# An antibody interface on a PqqD family chaperone

A lone tryptophan lies on a strand of the lasso peptide biosynthesis PqqD family chaperone from Micromonospora ureilytica. That strand, its flanking loops and a neighbouring helix form the site for an antibody Fv. All structures, and whether each swap helps or harms binding, are computed predictions untested by experiment.

Target: MTLSLRRDVVLNEVDDGLVLLDERTGRYWHLNGTAEQMLRELLAGHSPAETAHRLTAVPANDAPVDDEFRNRVTADVQAFVDGLVRAKLVTT

Starting Fv: VH: EVQLVESGGGLVQPGGSLRLSCATSGFTSDPDEDSWVRQAPGKGLVWIGEVISGGSLINYTPSLKDQFTISRDNAKNTLYLQMNSLRAEDTAVYYCTREVIIEEHEDEELIQYWGQGTLVTVSS VL: DIQMTQSPSSLSASVGDRVTITCRASQDAEDDLNWYQQKPGKAPKLLIYYASKLASGVPSRFSGSGSGTDFTFTISSLQPEDIATYYCQQSLPGSRTFGQGTKLEIK

Here is the predicted structure of the unmutated complex.
Amino acid sequence: MTLSLRRDVVLNEVDDGLVLLDERTGRYWHLNGTAEQMLRELLAGHSPAETAHRLTAVPANDAPVDDEFRNRVTADVQAFVDGLVRAKLVTT
Amino acid sequence: EVQLVESGGGLVQPGGSLRLSCATSGFTSDPDEDSWVRQAPGKGLVWIGEVISGGSLINYTPSLKDQFTISRDNAKNTLYLQMNSLRAEDTAVYYCTREVIIEEHEDEELIQYWGQGTLVTVSS
Amino acid sequence: DIQMTQSPSSLSASVGDRVTITCRASQDAEDDLNWYQQKPGKAPKLLIYYASKLASGVPSRFSGSGSGTDFTFTISSLQPEDIATYYCQQSLPGSRTFGQGTKLEIK
Repeated sequence: MTLSLRRDVVLNEVDDGLVLLDERTGRYWHLNGTAEQMLRELLAGHSPAETAHRLTAVPANDAPVDDEFRNRVTADVQAFVDGLVRAKLVTT
Repeated sequence: EVQLVESGGGLVQPGGSLRLSCATSGFTSDPDEDSWVRQAPGKGLVWIGEVISGGSLINYTPSLKDQFTISRDNAKNTLYLQMNSLRAEDTAVYYCTREVIIEEHEDEELIQYWGQGTLVTVSS
Repeated sequence: DIQMTQSPSSLSASVGDRVTITCRASQDAEDDLNWYQQKPGKAPKLLIYYASKLASGVPSRFSGSGSGTDFTFTISSLQPEDIATYYCQQSLPGSRTFGQGTKLEIK
């Protein structure tokens, strides 16, 4: 599943971080630090599950895999995508 | 039972600051959108701003964005409105709202919740 | 920002009358338009969303229509409990603008 910005939506870097400008309404959406990372991963073509994996990367090869925690983070990334779609900021 | 309860209103001097809280309880679904709305006495409704995507995305009415900050603390189930540099024209009842969208059988149902409002009076 | 022009600003009607209130958006709002009822001393109550969908528990005498820039709200047969101020709201995310309201009174 490939996520892309809608044609009237542009991504701007400002002094305080990243904003999405909706040129249709003239409104800016401010992203917090976690939202910036999620959006960058999704626009790079990663799925919500892969994005969650990259957000929750463990430091060692023998570190235990916690599927339940990763599933919860995946759901959070999916909710973020759903919010972007409802705000008419992206297409999937 | 589902509730939104605003608090933190009261009398404040011009130029002062005030933080309003909206305690949310009883919800079984994550919200699609939380907002603040105000209404000056005898006047219409004015939308202040919203948060979506679990607090990750925030938008404001442009004329109010330098004065107000909206945030959400998910651990406390509380939405906040920080108000700065208050003036007499900011006197109003302040409401918080929550929107939940439920998909049923290829259709959408939108449920909207409103708090009771909290009065902010800006007067010397 | 999208501006909402609501008409009329006030209106007086008899029980049983058909009441119509209109809203015009300055830009295409698609079908993202809500109608609210507010009784004195109370928070607003959502009646109609997506221009024409009736909110849960709202009587069927209330209806909405329109898309794009022109929207209509109708009470098919006015009841005494319908005394209120009515607001439209453009509800596109990031541009949630209320109309100025219509005060409805019973003759």

Antibody residues are marked HC (heavy chain) or LC (light chain) and numbered sequentially along each chain; unmarked residues are the target's. Initially, CDR-H2 covers Trp29 and reaches Phe80 and Leu84 on the helix, while the light chain meets Arg27 and Lys88. Each variant is made from, and compared with, the best design so far, called the working design.

## The hydrophobic patch beside Trp29

The first swap, HC Leu57Tyr, replaces a CDR-H2 leucine nestled among Trp29, Leu31, Phe80 and Leu84. It is predicted to be strongly deleterious. No reliable pose emerges, perhaps because the rigid phenol ring cannot fit where leucine does.

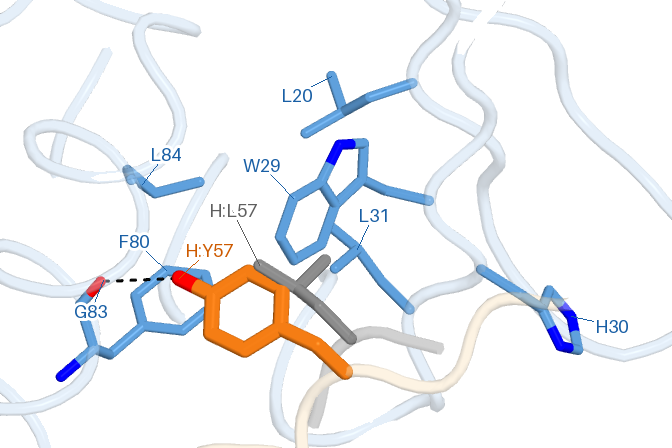
HC Leu57Tyr near Trp29, Leu31, Phe80 and Leu84, with the old side chain gray, the new one orange and target residues blue. These views use one predicted model apiece and draw its polar contacts as dashes; some don't hold up in repeat predictions, and the text doesn't count them.

The next variant pairs HC Leu57Tyr with HC Ile101Trp, at a CDR-H3 position resting against Arg86. The prediction is again strongly deleterious, and the placement uncertain. The tyrosine could account for this alone, so little is learned about the tryptophan.

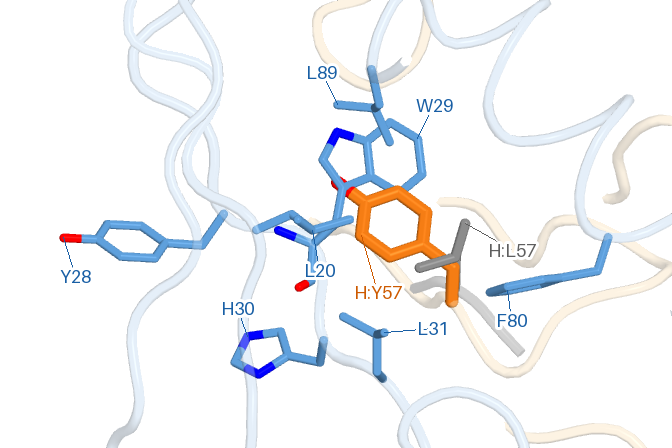
HC Leu57Tyr from the double variant, overlaid on the earlier pose beside Trp29, Leu31 and Phe80.

HC Leu57Asn offers the same hydrophobic patch an amide of roughly leucine's size. This too is predicted to be strongly deleterious, with no dependable pose. Burying a polar group without hydrogen-bond partners is a likely cost.

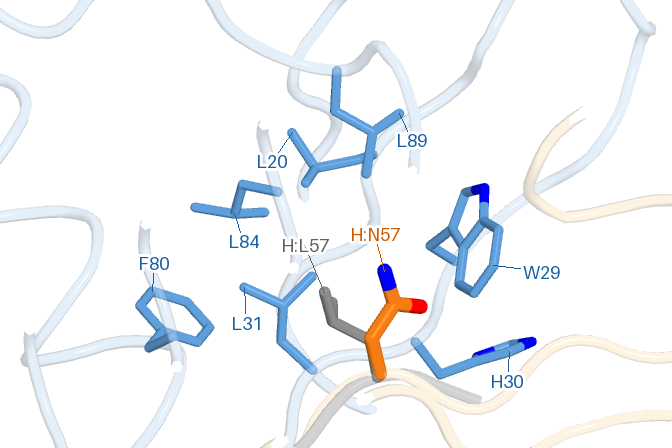
HC Leu57Asn overlaid on the earlier pose, among Trp29, Leu31, Phe80 and Leu84.

## Along the strand from Arg27

In CDR-L3, LC Gly94Val alters a residue whose backbone hydrogen-bonds to Arg27. A deleterious effect is predicted. The complex cannot be modelled with confidence, but the loop may need glycine's small size or backbone freedom.

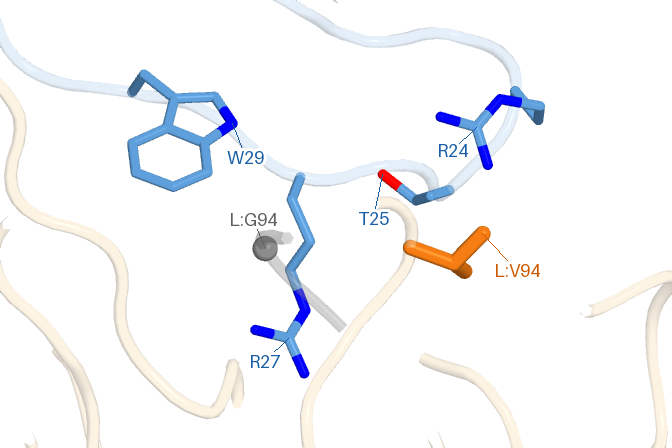
LC Gly94Val superimposed on the earlier pose, near Thr25, Arg27 and Trp29.

HC Ile52Leu and HC Ile58Ser come together in CDR-H2, where the first isoleucine leans on Trp29 and the second pairs backbone to backbone with His30. The combination is predicted to be beneficial and becomes the working design. Both contacts persist, and HC Ser58 adds a hydrogen bond to Asn32. Nearby, HC Leu57 exchanges Leu31 for Gly83, and HC Ser53 eases away from Phe80. The added bond plausibly helps, though neither swap is tested alone.

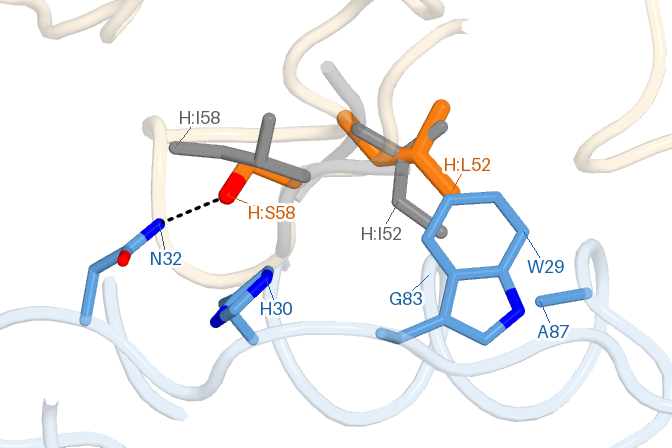
HC Ile52Leu and HC Ile58Ser with Trp29, His30 and Asn32.

On this background, HC Leu57Tyr is combined with HC Ile101Met. The leucine now contacts Trp29, Phe80, Gly83 and Leu84, while the isoleucine only grazes Arg86. The variant is predicted to be strongly deleterious and has no trustworthy pose. Crowding by tyrosine remains the simplest interpretation.

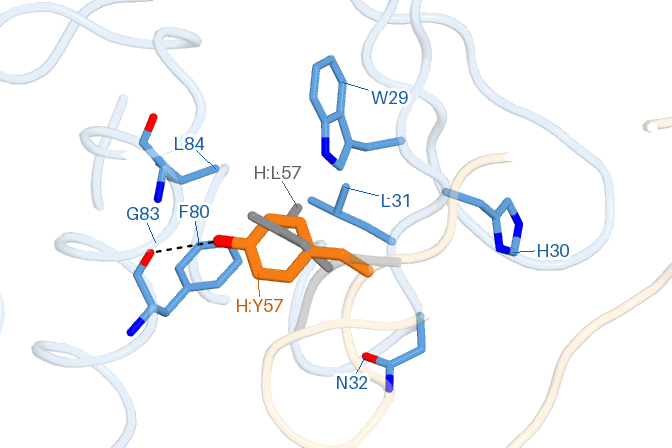
HC Leu57Tyr beside Trp29, Phe80, Gly83 and Leu84.

HC Glu50Trp and HC Leu52Tyr put aromatic rings at two CDR-H2 positions that lie against Trp29. Their predicted effect is strongly deleterious. Without a credible pose, one can only suggest that the two rings overfill the space around Trp29.

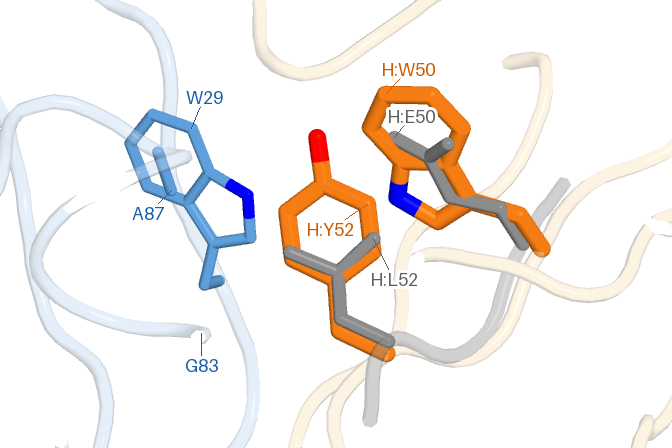
HC Glu50Trp and HC Leu52Tyr with Trp29, Gly83 and Ala87.

## The CDR-L3 side of the interface

LC Pro93Leu replaces a proline that contacts Ala87. The swap is predicted to be beneficial and joins the working design. The pose shifts: LC Leu93 settles on Thr25, and the backbones of LC Gly94 and LC Ser91 gain hydrogen bonds to Thr25 and Arg27, respectively. LC Glu30 loses its salt bridge to Lys88, and HC Leu57 trades Phe80 and Gly83 for Leu31. Removing proline's constraint may let CDR-L3 follow the target's loop more closely.

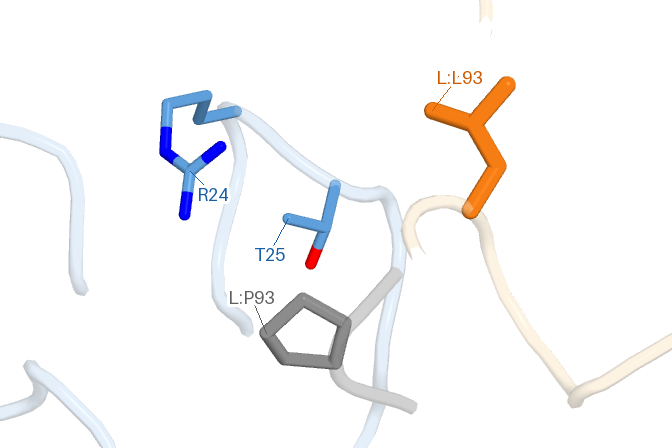
LC Pro93Leu near Arg24 and Thr25, with the previous binder overlaid on the new pose.

LC Leu92Gly and LC Leu93Glu next change two leucines that both rest on Thr25. Together they are predicted to be deleterious. Both new residues merely brush Thr25, and the glutamate also skims Gly26. Lost nonpolar packing is a likely cause, although each swap's share is unknown.

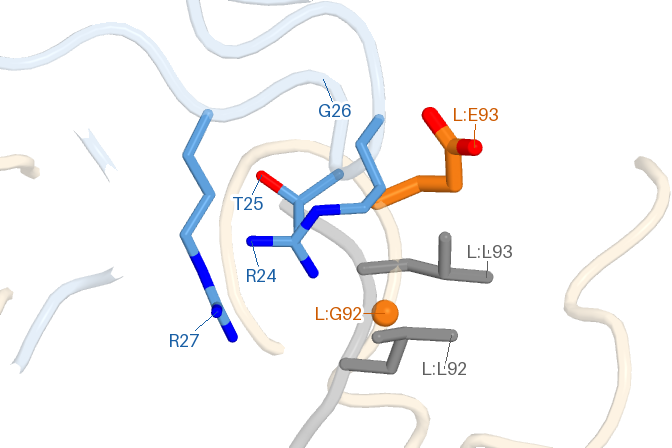
LC Leu92Gly and LC Leu93Glu beside Arg24, Thr25, Gly26 and Arg27.

LC Leu93Ile exchanges one of those leucines on Thr25 for its isomer. The prediction is neutral, so leucine stays. Isoleucine keeps the contact, suggesting that either aliphatic shape can cover the threonine.

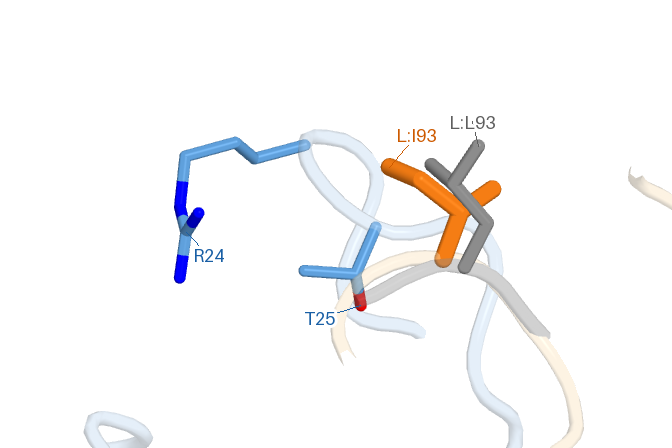
LC Leu93Ile next to Arg24 and Thr25.

## The CDR-H2 tip, Asn32 and the helices

HC Ser56Val changes a serine that touches Phe80 and shares a backbone hydrogen bond with Asn32. It is predicted to be deleterious. Valine contacts Asn32, Ala35, Met38 and Phe80, and HC Leu57 regains Phe80, but the backbone bonds from HC positions 55 and 56 to Asn32 disappear. Branching next to the backbone may distort the turn at a cost that extra packing cannot repay.

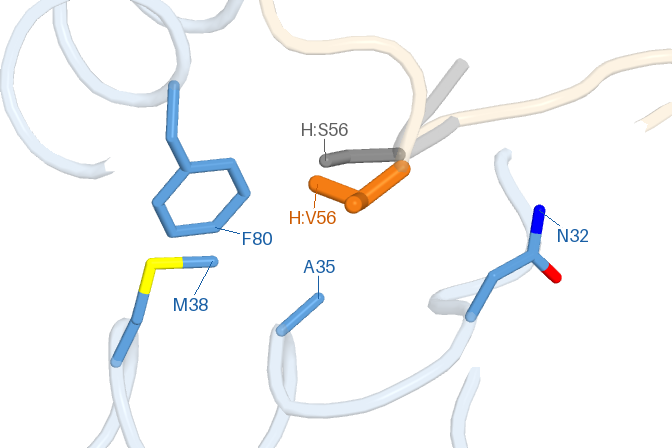
HC Ser56Val among Asn32, Ala35, Met38 and Phe80.

HC Ser53Gly removes a side chain in glancing contact with Ala79, Phe80 and Gly83. This swap is predicted to be strongly beneficial and is carried forward. Glycine itself touches the helix just as lightly, but HC Leu52 gains Ala87, and HC Leu57 recovers Phe80 and Gly83 while releasing Leu31. A smaller, more flexible residue probably lets its neighbours seat against the helix.

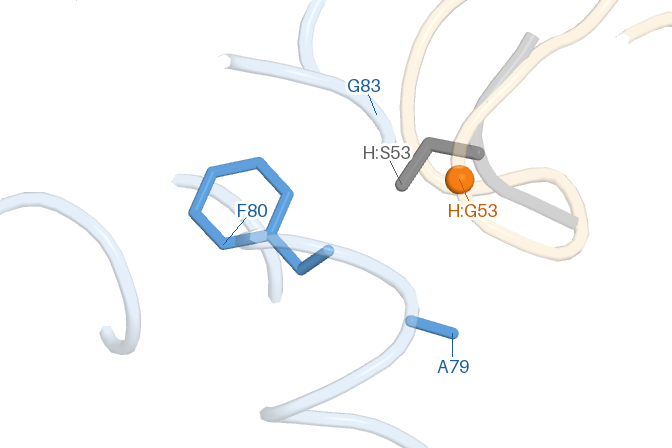
HC Ser53Gly facing Ala79, Phe80 and Gly83.

HC Gly55Leu adds a side chain where the backbone hydrogen-bonds to Asn32. A strongly deleterious effect is predicted. The leucine scarcely reaches Asn32, HC Ser58 loses its bond to that residue, and HC Leu52 and HC Tyr60 part from Ala87 and His30, respectively. HC Glu50 gains a salt bridge to Arg27 and HC Leu57 regains Leu31, apparently without compensating. The turn may require a conformation that favors glycine.

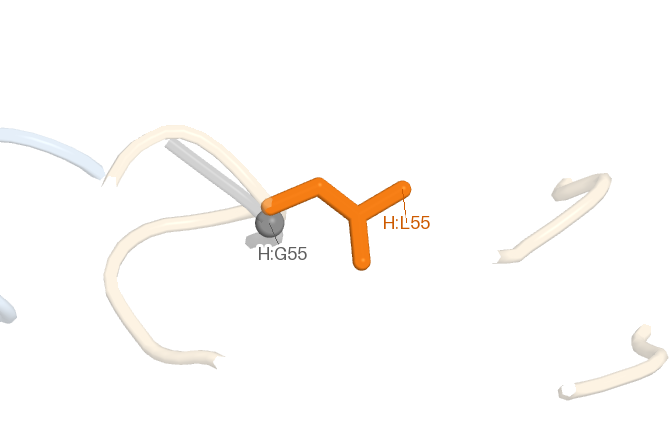
HC Gly55Leu, with no target residue near enough to be drawn.

HC Leu57Tyr is now made alone in the current working design, where leucine meets Trp29, Phe80, Gly83 and Leu84. The prediction remains strongly deleterious, with no reliable pose. The adopted swaps seem to have opened no room for the ring.

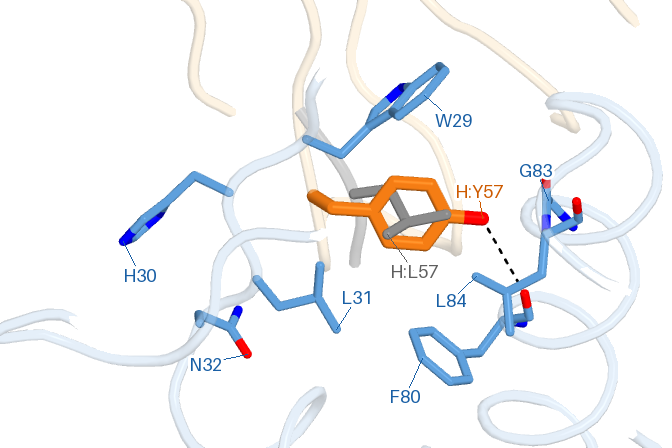
HC Leu57Tyr surrounded by Trp29, Leu31, Phe80, Gly83 and Leu84.

HC Ser56Leu revisits the serine between Asn32 and Phe80. It is predicted to be neutral, and serine is retained. Leucine preserves both contacts and reaches Ala35 and Met38, while HC Leu52 picks up Arg86. Branching farther out than valine may spare the backbone bond, but the added packing brings no evident advantage.

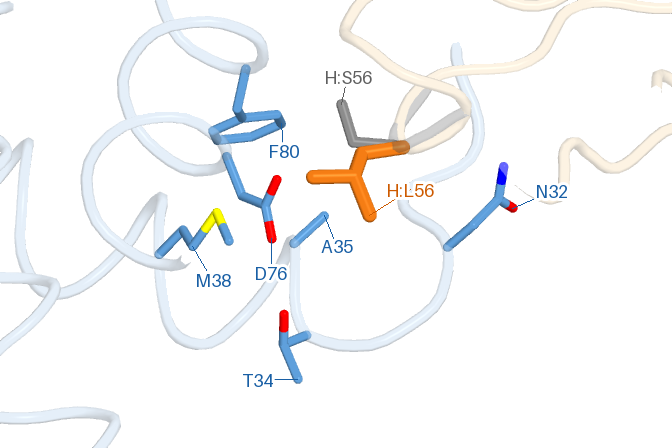
HC Ser56Leu with Asn32, Ala35, Met38 and Phe80.

HC Gly53Ala and HC Ser56Ala alter the glycine skimming Ala79, Phe80 and Gly83 and the serine contacting Asn32 and Phe80. The pair is predicted to be strongly deleterious. HC Ala56 keeps the serine's contacts, whereas HC Ala53 presses on Gly83, HC Leu57 loses Phe80 and Gly83 for Leu31, and HC Asp32 leaves Arg86. The methyl of HC Ala53 may prop the loop off the helix, though its effect is not isolated.

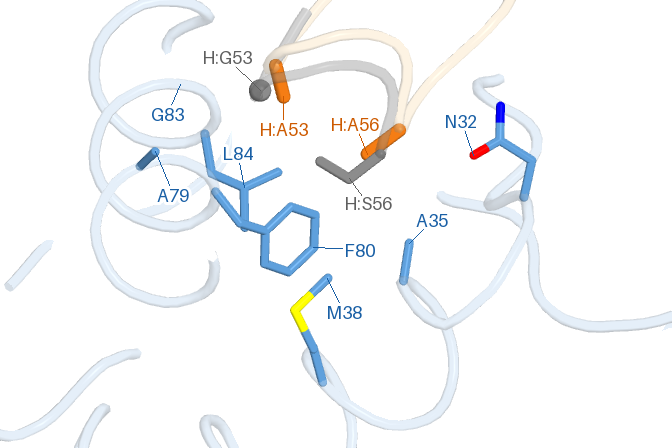
HC Gly53Ala and HC Ser56Ala near Asn32, Ala79, Phe80 and Gly83.

## The interface as a whole

The best design carries HC Ile52Leu, HC Ser53Gly, HC Ile58Ser and LC Pro93Leu. Together they are predicted to be strongly beneficial relative to the start, and the interface is modelled with confidence.

Final Fv: VH: EVQLVESGGGLVQPGGSLRLSCATSGFTSDPDEDSWVRQAPGKGLVWIGEVLGGGSLSNYTPSLKDQFTISRDNAKNTLYLQMNSLRAEDTAVYYCTREVIIEEHEDEELIQYWGQGTLVTVSS VL: DIQMTQSPSSLSASVGDRVTITCRASQDAEDDLNWYQQKPGKAPKLLIYYASKLASGVPSRFSGSGSGTDFTFTISSLQPEDIATYYCQQSLLGSRTFGQGTKLEIK

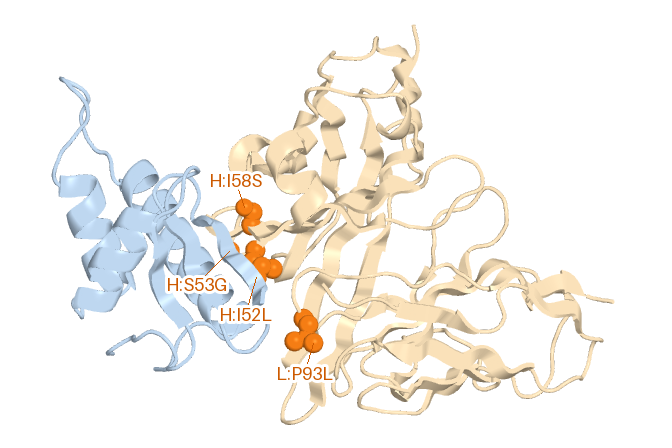
The final complex, with the target pale blue, the binder pale orange and side chains that differ from the start as orange spheres.

The predictions favor a compact CDR-H2 that places HC Leu57 among Trp29, Phe80, Gly83 and Leu84, with glycine at HC positions 53 and 55. They also favor backbone hydrogen bonds to His30 and Asn32, which serine or leucine at HC position 56 preserves, and the pairing of HC Leu52 on Trp29 with HC Ser58 beside Asn32. In CDR-L3, they prefer leucine or isoleucine at LC position 93 against Thr25, flanked by LC Leu92 and LC Gly94.

The same predictions argue against tyrosine or asparagine at HC position 57, paired aromatics at HC positions 50 and 52, and paired alanines at HC positions 53 and 56. Also disfavored are leucine at HC position 55, valine at HC position 56 or LC position 94, and trading the CDR-L3 leucines for glycine and glutamate. Overall, this target appears to suit medium-sized aliphatic side chains on loops that can bring their backbones close to its surface.